Target, a glutamine amidotransferase domain-containing protein from Mesangiospermae (the sequence may be a single domain of it): MKVVVADSADEATRRSSRRYALLLAAQDSEYVLKAYGGYFNVFVSAFGGGECKEEEAWDMFRAVDGELPAAEALAGYDGFVISGSPHDAYADELWILRLCLLVRDLVAARKRVLGICFGHQVICRALGGRVGKARTGGWDIGIREVTMAPTLPPCGFLHGLPPYAKITECHQDEVWEAPEGADVLAWSDKTGVEMFCVGDRVLGIQGHPEYTGDILLSLIDRLASSDSITMSFAEAVKRQLEATGPDREFWLKLCKSFLKTEEA

Starting binder, a nanobody, with both chains numbered sequentially from the first residue shown: QVQLQESGGGLVQPGGSLRLSCTASESIFKNSPIGWYRQISGKERELVARIKRVGNTADYSDSVKGRFTITRDNTKNTVYLQMNSLKRGDTAVYYCNAKVGLRTRVEDIWGQGTQVTVSS

The two are predicted to dock like this:
């Protein structure tokens, strides 16, 4: 999806086209393809647009297939988003290792990098942190309340954070320790590091701001069908979802604020 | 230095009441949610109740809802667990816990535990 740019010469000159890359770390599910046309559309719908009147473009790279932007193209992007994945961020698969190397290059170039779920973990790994299987064991699936850190680094996108927020979760792995120089921004009873940043240009979120309830339900059904979770666990999570939902508007606003802050 | 100190355990008859206290260091009390866990002999620790850092919203395990109440006293840096209508199945060591965000990691801080015995 592309955002239409205002036609004023002064506005166009001052605001210049913004460009973002989605590094898709998973294959599109059958449900998401049918319902949304793929995860690219889900991410652009969640994080694209907003109050901006200038042209905004999003490109997709299928990182899971080894497709990454060329080094020469990086300068043309204002920000990068790394999606979730069923793969282990700590695995030594070539495409994951190359993605980690790209993250290091993006951070060295001071690009904005947002990692979601697997992407949160890949950013952590790439920058020297520690990632592994969740220490509490098992899956974190459903709506999880996270506790925000009482003291936050002085970053504009962190202004006015509430002390708590609910987020959609679907993962088995976690960040054990964020990289040197990072700040842990949130945690939960089930998952230690739920959110961290490194300065004002790197943000990792363990949960899924981009998910709607139907996407999570389709994942729960798939996990139950493959015996990755028990049917009784799946039913318990579905009952939870009937009673509560995530603070989705808050999380989308946070991610948009992070990606679209005007600092150069 | 002691970061979490439990007290108030003891022997009580079924149907009785006890009040547990957890006094936290100032930094933990102000910055972290505080919860009570229990370990029934031969089992893993399980959440009993947790109270948020801001507001008085609390979560309870199903086994204690309606019987136990968690509260906090900000002037004493103390969290209380009021346990009413005690049952033999509530016999356990009760631990105070806080999850503390350090700059790059999150740690669990545990108290030493206090024994609650419900016996007729």
């Amino acid at each position: 999806m592309k955002v239409v740019v205002a036609d004023s010469a002064d506005e166009a000159t001052r605001r210049s086209s913004r460009r973002y890359a989605l590094l898709l770390a998973a294959q599109d599910s059958e449900y998401v393809l049918k319902a949304y046309g793929g995860y690219f559309n889900v991410f652009v719908s969640a994080f694209g647009g907003g109050e901006c009147k200038e042209e905004e473009a999003w490109d997709m790279f299928r990182a899971v297939d080894g497709e990454l932007p060329a080094a020469e193209a990086l300068a043309g992007y204002d920000g990068f988003v790394i999606s979730g994945s069923p793969h282990d961020a700590y695995a030594d698969e070539l495409w994951i290792l190359r993605l980690c190397l790209l993250v290091r290059d993006l951070v060295a170039a001071r690009k904005r990098v947002l990692g979601i779920c697997f992407g949160h973990q890949v950013i952590c790994r790439a920058l020297g942190g520690r990632v592994g299987k969740a220490r509490t064991g098992g899956w974190d699936i459903g709506i999880r309340e996270v506790t925000m850190a009482p003291t936050l680094p002085p970053c504009g996108f962190l202004h006015g954070l509430p002390p708590y927020a609910k987020i959609t979760e679907c993962h088995q792995d976690e960040v054990w320790e964020a990289p040197e120089g990072a700040d842990v921004l949130a945690w939960s009873d089930k998952t230690g590091v739920e959110m961290f940043c490194v300065g004002d240009r790197v943000l990792g979120i363990q949960g899924h701001p981009e998910y709607t309830g139907d996407i999570l339900l389709s994942l729960i059904d798939r996990l139950a069908s493959s015996d990755s979770i028990t049917m009784s666990f799946a039913e318990a999570v579905k009952r939870q979802l009937e009673a509560t939902g995530p603070d989705r508007e808050f999380w989308l606003k946070l991610c948009k604020s992070f990606l679209k802050t005007e600092e150069a | 230095q002691v970061q979490l100190q439990e007290s108030g355990g003891g022997l009580v008859q079924p149907g009785g009441s006890l009040r547990l206290s957890c006094t936290a260091s100032e930094s933990i009390f102000k910055n972290s949610p505080i919860g009570w866990y229990r370990q029934i002999s031969g089992k893993e620790r399980e959440l009993v109740a947790r109270i948020k850092r801001v507001g008085n919203t609390a979560d309870y395990s199903d086994s204690v809802k309606g019987r136990f109440t968690i509260t906090r006293d900000n002037t004493k840096n103390t969290v209380y667990l009021q346990m009413n209508s005690l049952k033999r199945g509530d016999t356990a060591v009760y631990y105070c816990n806080a999850k503390v965000g350090l700059r790059t990691r999150v740690e669990d801080i545990w108290g030493q535990g206090t024994q609650v015995t419900v016996s007729s």

Every structure and every effect on binding described here is computed; none has been measured.

### Candidate 1: p.Leu102Ile

The first edit is in CDR3 of the nanobody, where Leu102 only grazes Val184 of the target. Isoleucine is a hydrophobic residue of the same size, branched closer to the backbone.

The predicted effect is neutral, and the starting design remains the current lead. Ile102 has no lasting contact with the target. Nearby, the binder's Arg103 loses its packing and salt bridge with Asp183, while Thr104 gains packing against Ala182. The near-tie probably reflects how little Leu102 contributes to begin with.

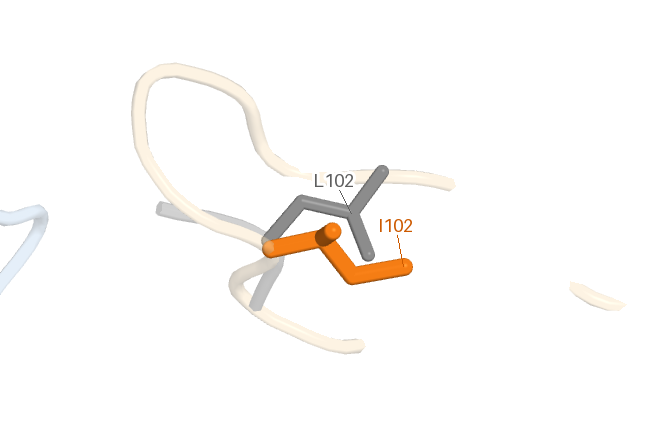
Close-up of p.Leu102Ile, with the old side chain in gray, the new one in orange and the target in blue, though no target residue lies close enough to be drawn. Here and below, any dashes link polar atoms that lie close in one sampled model; some don't hold up in repeat predictions, and the text doesn't count them.

### Candidate 2: p.Lys52Arg

Lys52 is in CDR2. Its side chain packs against Glu145 and Tyr164 of the target and forms a salt bridge with Glu145. The edit keeps the positive charge but swaps the lysine amine for the broader guanidinium group of arginine.

The predicted effect is positive, and p.Lys52Arg is carried forward in the current lead. Arg52 keeps the salt bridge and the packing on Tyr164, and adds a hydrogen bond to that tyrosine. Elsewhere on the binder, Arg53 now packs against Thr147 and Lys99 against Trp187. A likely reason is that arginine can pair with the acid and hydrogen-bond to the tyrosine at once.

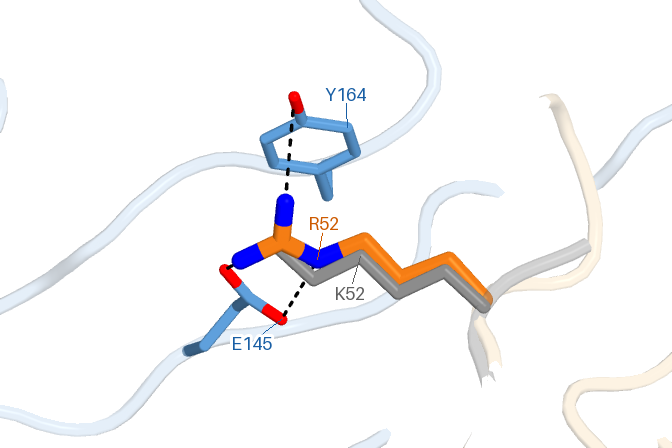
Close-up of p.Lys52Arg beside target residues Glu145 and Tyr164.

### Candidate 3: p.Asn31Thr

In CDR1, Asn31 packs against the target's Pro150. Threonine is also polar and uncharged, but it is a little smaller and carries a methyl group in place of the amide.

Against the current lead, the predicted effect is negative, so Asn31 stays. Thr31 still packs against Pro150, and the one listed loss is at a neighbor, where Arg53 no longer packs on Thr147. That is a thin explanation for the result; the contacts do not fully account for it.

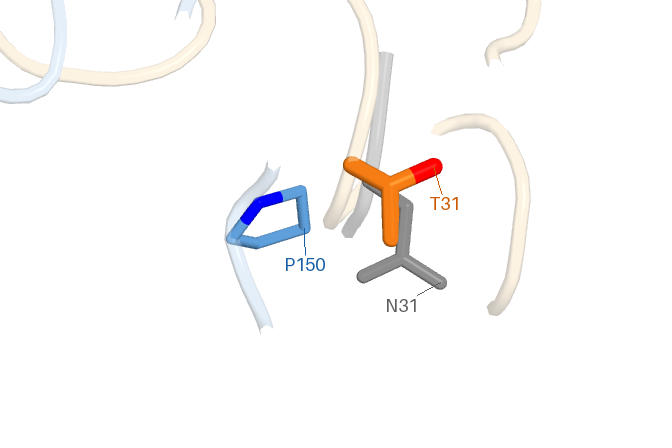
Close-up of p.Asn31Thr beside target residue Pro150.

### Candidate 4: p.Arg52Ile/p.Asp59Tyr

Two CDR2 positions change together. Arg52 holds the salt bridge with Glu145 and the hydrogen bond and packing with Tyr164. Asp59 sits close to Glu145, acid near acid. The edits put a hydrophobic side chain at 52 and an aromatic one at 59.

The predicted effect is strongly negative, and neither edit is kept. Ile52 packs against Glu145 and Tyr164 but can form no salt bridge, and Tyr59 finds no lasting contact. Val54 gains packing on Tyr164, while Arg53 loses Thr147 and Pro150, and Lys99 loses Trp187. Leaving Glu145 without its positively charged partner may be costly, though the pair cannot be separated here.

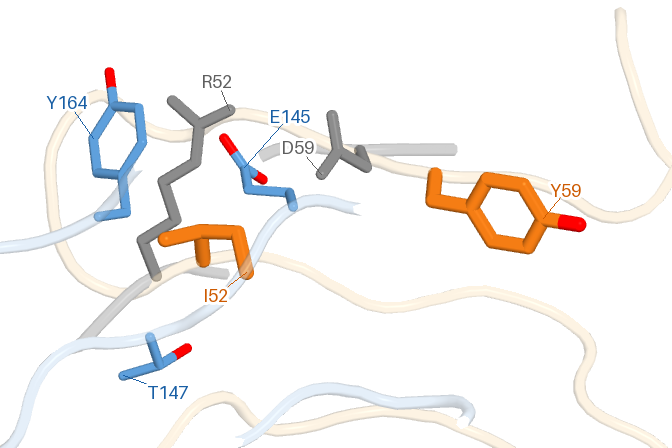
Close-up of p.Arg52Ile/p.Asp59Tyr beside target residues Glu145, Thr147 and Tyr164.

### Candidate 5: p.Pro33Asp

Pro33, in CDR1, packs against Thr147 of the target. Aspartate replaces this rigid, nonpolar residue with a small, negatively charged one.

This time the predicted effect is positive, and p.Pro33Asp joins p.Lys52Arg in the current lead. Asp33 both hydrogen-bonds to Tyr164 and packs on it. The backbone of Arg53 also gains a hydrogen bond to Tyr164, and Asp59 is no longer close to Glu145. In exchange, Arg52 gives up its own hydrogen bond to Tyr164, and Arg53 its packing on Thr147. The gain plausibly comes from giving the tyrosine a polar partner, which a proline side chain cannot be.

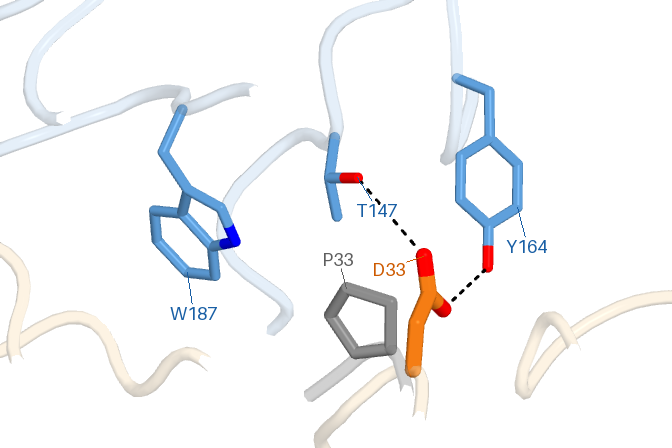
Close-up of p.Pro33Asp beside target residues Thr147, Tyr164 and Trp187.

### Candidate 6: p.Asp33Glu/p.Arg50Ser

One edit lengthens the new CDR1 acid by a single carbon while keeping its charge. The other replaces Arg50, a CDR2 residue in a salt bridge with the target's Asp189, with a short, neutral serine.

The predicted effect is strongly negative, and the current lead is unchanged. Neither Glu33 nor Ser50 is placed reliably enough for its contacts to be read. Serine cannot form a salt bridge with Asp189, which may be part of the problem, but the share due to the longer acid is unknown.

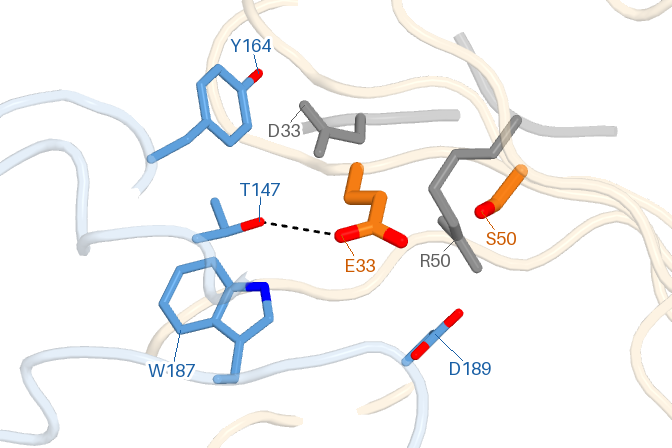
Close-up of p.Asp33Glu/p.Arg50Ser beside target residues Thr147, Tyr164, Trp187 and Asp189.

### Candidate 7: p.Arg105Met

Arg105, in CDR3, forms a salt bridge with Glu177 of the target. Methionine is long and flexible too, but uncharged.

The predicted effect is neutral; the current lead keeps Arg105. Met105 packs against Glu177 where the salt bridge had been. The charge pair therefore seems to add little on balance at this position, perhaps because packing makes up for it.

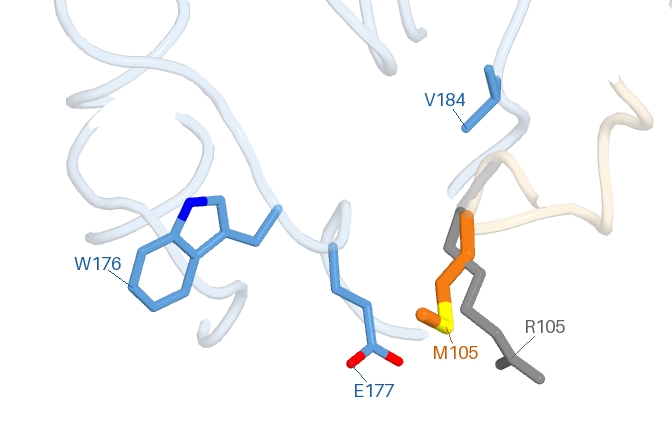
Close-up of p.Arg105Met beside target residues Trp176, Glu177 and Val184.

### Candidate 8: p.Arg50Lys/p.Arg53Asn

Both edits are in CDR2. Arg50, paired with Asp189, becomes lysine and keeps its positive charge. Arg53, whose backbone hydrogen-bonds to Tyr164, becomes the shorter, neutral asparagine.

Here the predicted effect is strongly negative, and both arginines stay. The model does not settle on a dependable position for either new residue, so there are no contacts from which to explain the drop. Nor can it be assigned to one edit, though it does show that the combination fails despite keeping a positive charge at position 50.

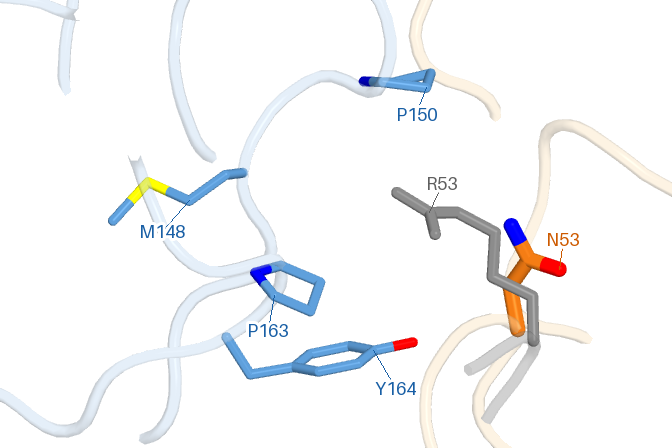
Close-up of p.Arg53Asn, laid onto the earlier design's pose, near target residues Met148, Pro150, Pro163 and Tyr164.

### Candidate 9: p.Arg103Ile

CDR3 residue Arg103 reaches the target in two ways: its side chain forms a salt bridge with Asp183, and its backbone pairs with that of Val184. Isoleucine offers a branched, hydrophobic side chain instead.

The predicted effect is negative, and the edit is dropped. Ile103 keeps the backbone pairing but has no salt bridge. With the backbone contact intact, the lost charge pairing with Asp183 is the likeliest cause.

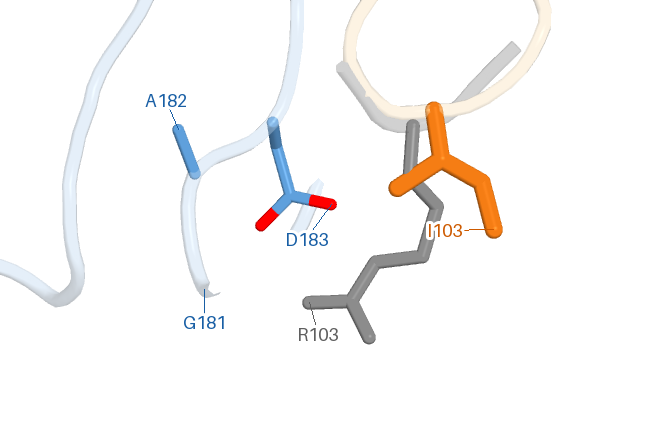
Close-up of p.Arg103Ile beside target residues Gly181, Ala182 and Asp183.

### Candidate 10: p.Val106Trp

Val106, near the end of CDR3, packs against Trp187 and Gly192 of the target. The edit replaces this compact side chain with the largest aromatic one.

The predicted effect is strongly negative, so the current lead keeps valine. Yet Trp106 holds both earlier contacts, adds packing on Val193 and hydrogen-bonds to the backbone of Gly192. The contacts do not explain the result; the sheer bulk of tryptophan may carry a cost that they do not show.

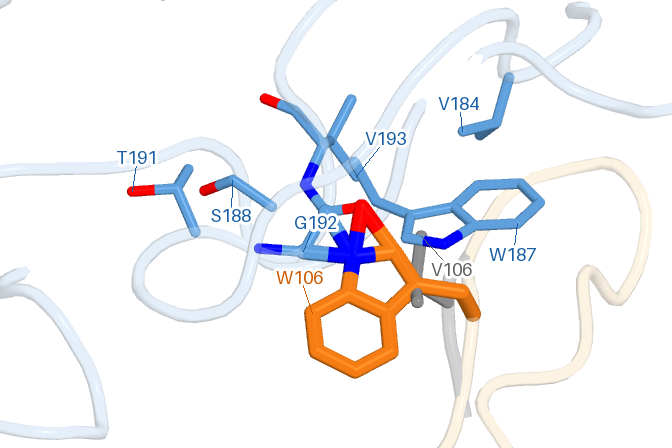
Close-up of p.Val106Trp beside target residues Val184, Trp187, Ser188, Thr191, Gly192 and Val193.

### Candidate 11: p.Val54Thr

In CDR2, Val54 packs against Pro163 and Tyr164. Threonine has nearly the same shape, with a hydroxyl in place of one methyl.

The predicted effect is neutral, and Val54 is retained. Thr54 makes only slight contact with Tyr164 and none with Pro163, while Asp59 again comes close to Glu145. The small hydrophobic contact at position 54 appears to be worth little by itself.

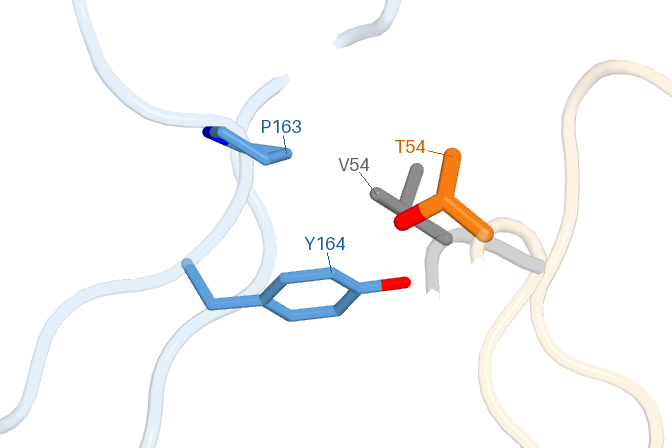
Close-up of p.Val54Thr beside target residues Pro163 and Tyr164.

### Candidate 12: p.Arg52Ser/p.Lys99Ser

Two positively charged residues become serine. Arg52, in CDR2, forms the salt bridge with Glu145 and packs on Tyr164; Lys99, in CDR3, packs against Trp187, Ser188 and Asp189.

The predicted effect is strongly negative, and the current lead stands. Neither serine is modelled clearly enough to assign contacts. Both edits remove a positive charge near a target acid, a plausible reason for the loss, but this pair alone cannot apportion it.

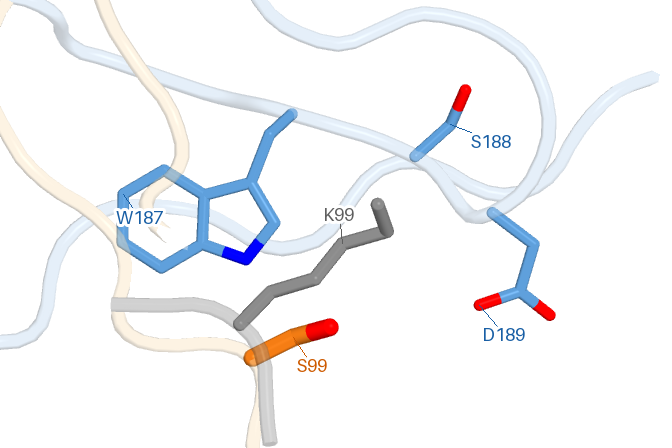
Close-up of p.Lys99Ser, laid onto the earlier design's pose, near target residues Trp187, Ser188 and Asp189.

### Candidate 13: p.Gly101Leu/p.Leu102Ile

The isoleucine at 102 returns, now beside a leucine at 101. In the current lead, Gly101 lightly touches Trp187 and Leu102 lightly touches Val184.

The predicted effect is neutral, and neither edit is adopted. Leu101 packs on Val184 and Trp187, while Ile102 again has no lasting contact. Thr104 gains a hydrogen bond to the backbone of Ala178 and Arg105 gains packing on Glu177, but Arg103 loses its salt bridge with Asp183 and its backbone pairing with Val184, and Asp59 nears Glu145. Gains and losses may simply offset each other.

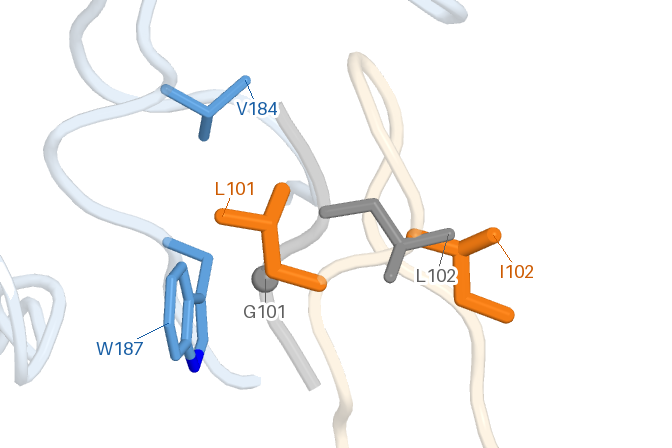
Close-up of p.Gly101Leu/p.Leu102Ile beside target residues Val184 and Trp187.

### Candidate 14: p.Lys99Ser

This candidate makes the serine edit at 99 alone, with Arg52 in place. Lys99 packs against Trp187, Ser188 and Asp189.

The predicted effect is negative, though less severe than for the earlier double edit, and Lys99 stays. Ser99 touches only Trp187. The shorter, neutral side chain probably gives up favorable contact near Asp189. The comparison also suggests that losing Arg52 adds to the damage in the double edit.

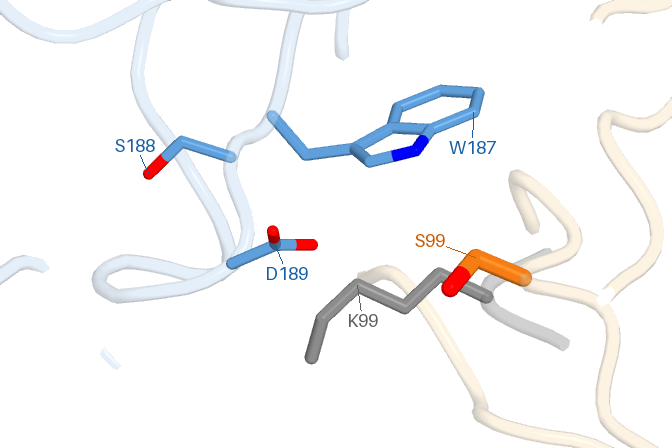
Close-up of p.Lys99Ser beside target residues Trp187, Ser188 and Asp189.

### Candidate 15: p.Lys99Tyr

The same lysine now becomes tyrosine, which is large, aromatic and neutral.

Again the predicted effect is negative, and the current lead is unchanged. Tyr99 keeps all three packing contacts and adds hydrogen bonds with Trp187 and the backbone of Ser188. Val100 gains packing on Trp187 and Arg105 on Glu177, but the salt bridges from Arg103 to Asp183 and from Arg105 to Glu177 disappear. Since serine and tyrosine both fall short, the positive charge of lysine near Asp189 may be what matters.

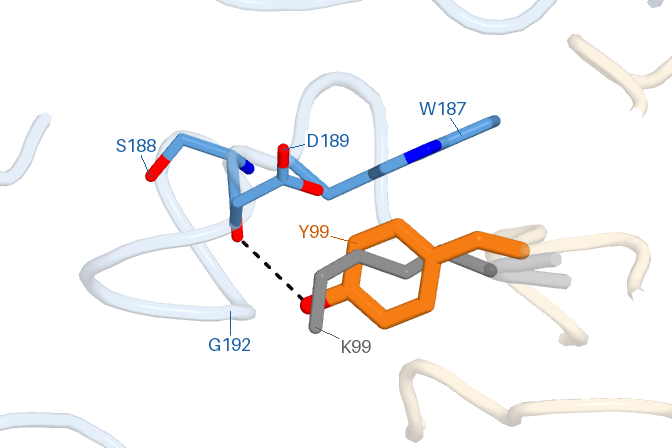
Close-up of p.Lys99Tyr beside target residues Trp187, Ser188, Asp189 and Gly192.

### Candidate 16: p.Asn56Gly/p.Gly101Asn

Asn56, in CDR2, has no lasting contact with the target, and Gly101, in CDR3, only skims Trp187. One edit removes a side chain and the other adds a polar one.

The predicted effect is positive, and both edits enter the lead. Gly56 still makes no contact. Asn101 hydrogen-bonds to the backbone of Val184 and packs on Trp187; Arg105 gains packing on Glu177, while Val106 loses Gly192. The new contacts at 101 offer a likely reason, but the edits are not tested apart, so a contribution from Gly56 remains possible.

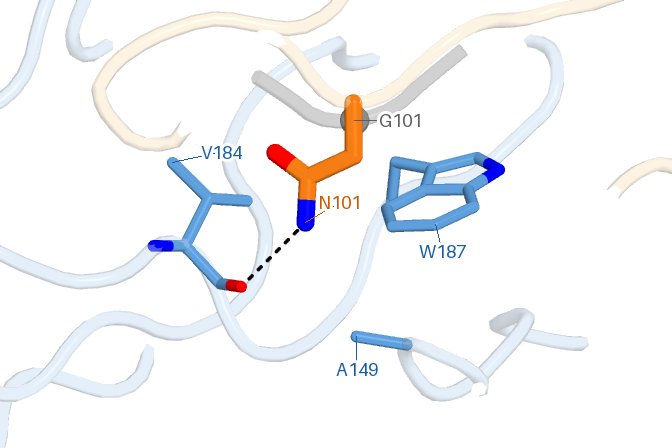
Close-up of p.Gly101Asn beside target residues Ala149, Val184 and Trp187.

### The best design and what this target favors

The best design overall is this last one, carrying p.Pro33Asp, p.Lys52Arg, p.Asn56Gly and p.Gly101Asn. Its predicted effect relative to the starting nanobody is strongly positive.

Final sequence: QVQLQESGGGLVQPGGSLRLSCTASESIFKNSDIGWYRQISGKERELVARIRRVGGTADYSDSVKGRFTITRDNTKNTVYLQMNSLKRGDTAVYYCNAKVNLRTRVEDIWGQGTQVTVSS

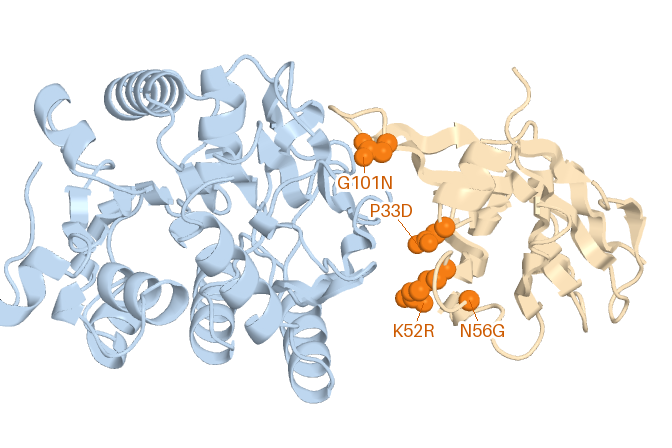
The whole final complex, with the target in pale blue, the binder in pale orange and the side chains that differ from the start as orange spheres.

The predictions favor a binder that answers the target's acids with positive charge. Position 52 is the clearest case: arginine beats lysine beside Glu145 and Tyr164, and both candidates that remove it fare far worse, though each carries a second edit. Arginine at 103, facing Asp183, also looks worth keeping, although both candidates with Ile102 lose that salt bridge at no net cost. Lysine suits position 99 better than serine or tyrosine. Arginine at 50, facing Asp189, is best left alone, but its edits were tested only in pairs.

Tyr164 favors a short acid at 33 over proline; whether glutamate would serve is unresolved. Near Val184 and Trp187, asparagine at 101 looks promising, with credit shared with Gly56. Asparagine at 31 is preferred to threonine, and a compact valine at 106 to tryptophan. Positions 54, 102 and 105 tolerate the conservative or neutral replacements tried.

What to avoid is stripping charge opposite the acids, adding bulk at 106, and judging an edit by its number of contacts: Trp106 and Tyr99 both gain contacts, and both are predicted to be worse.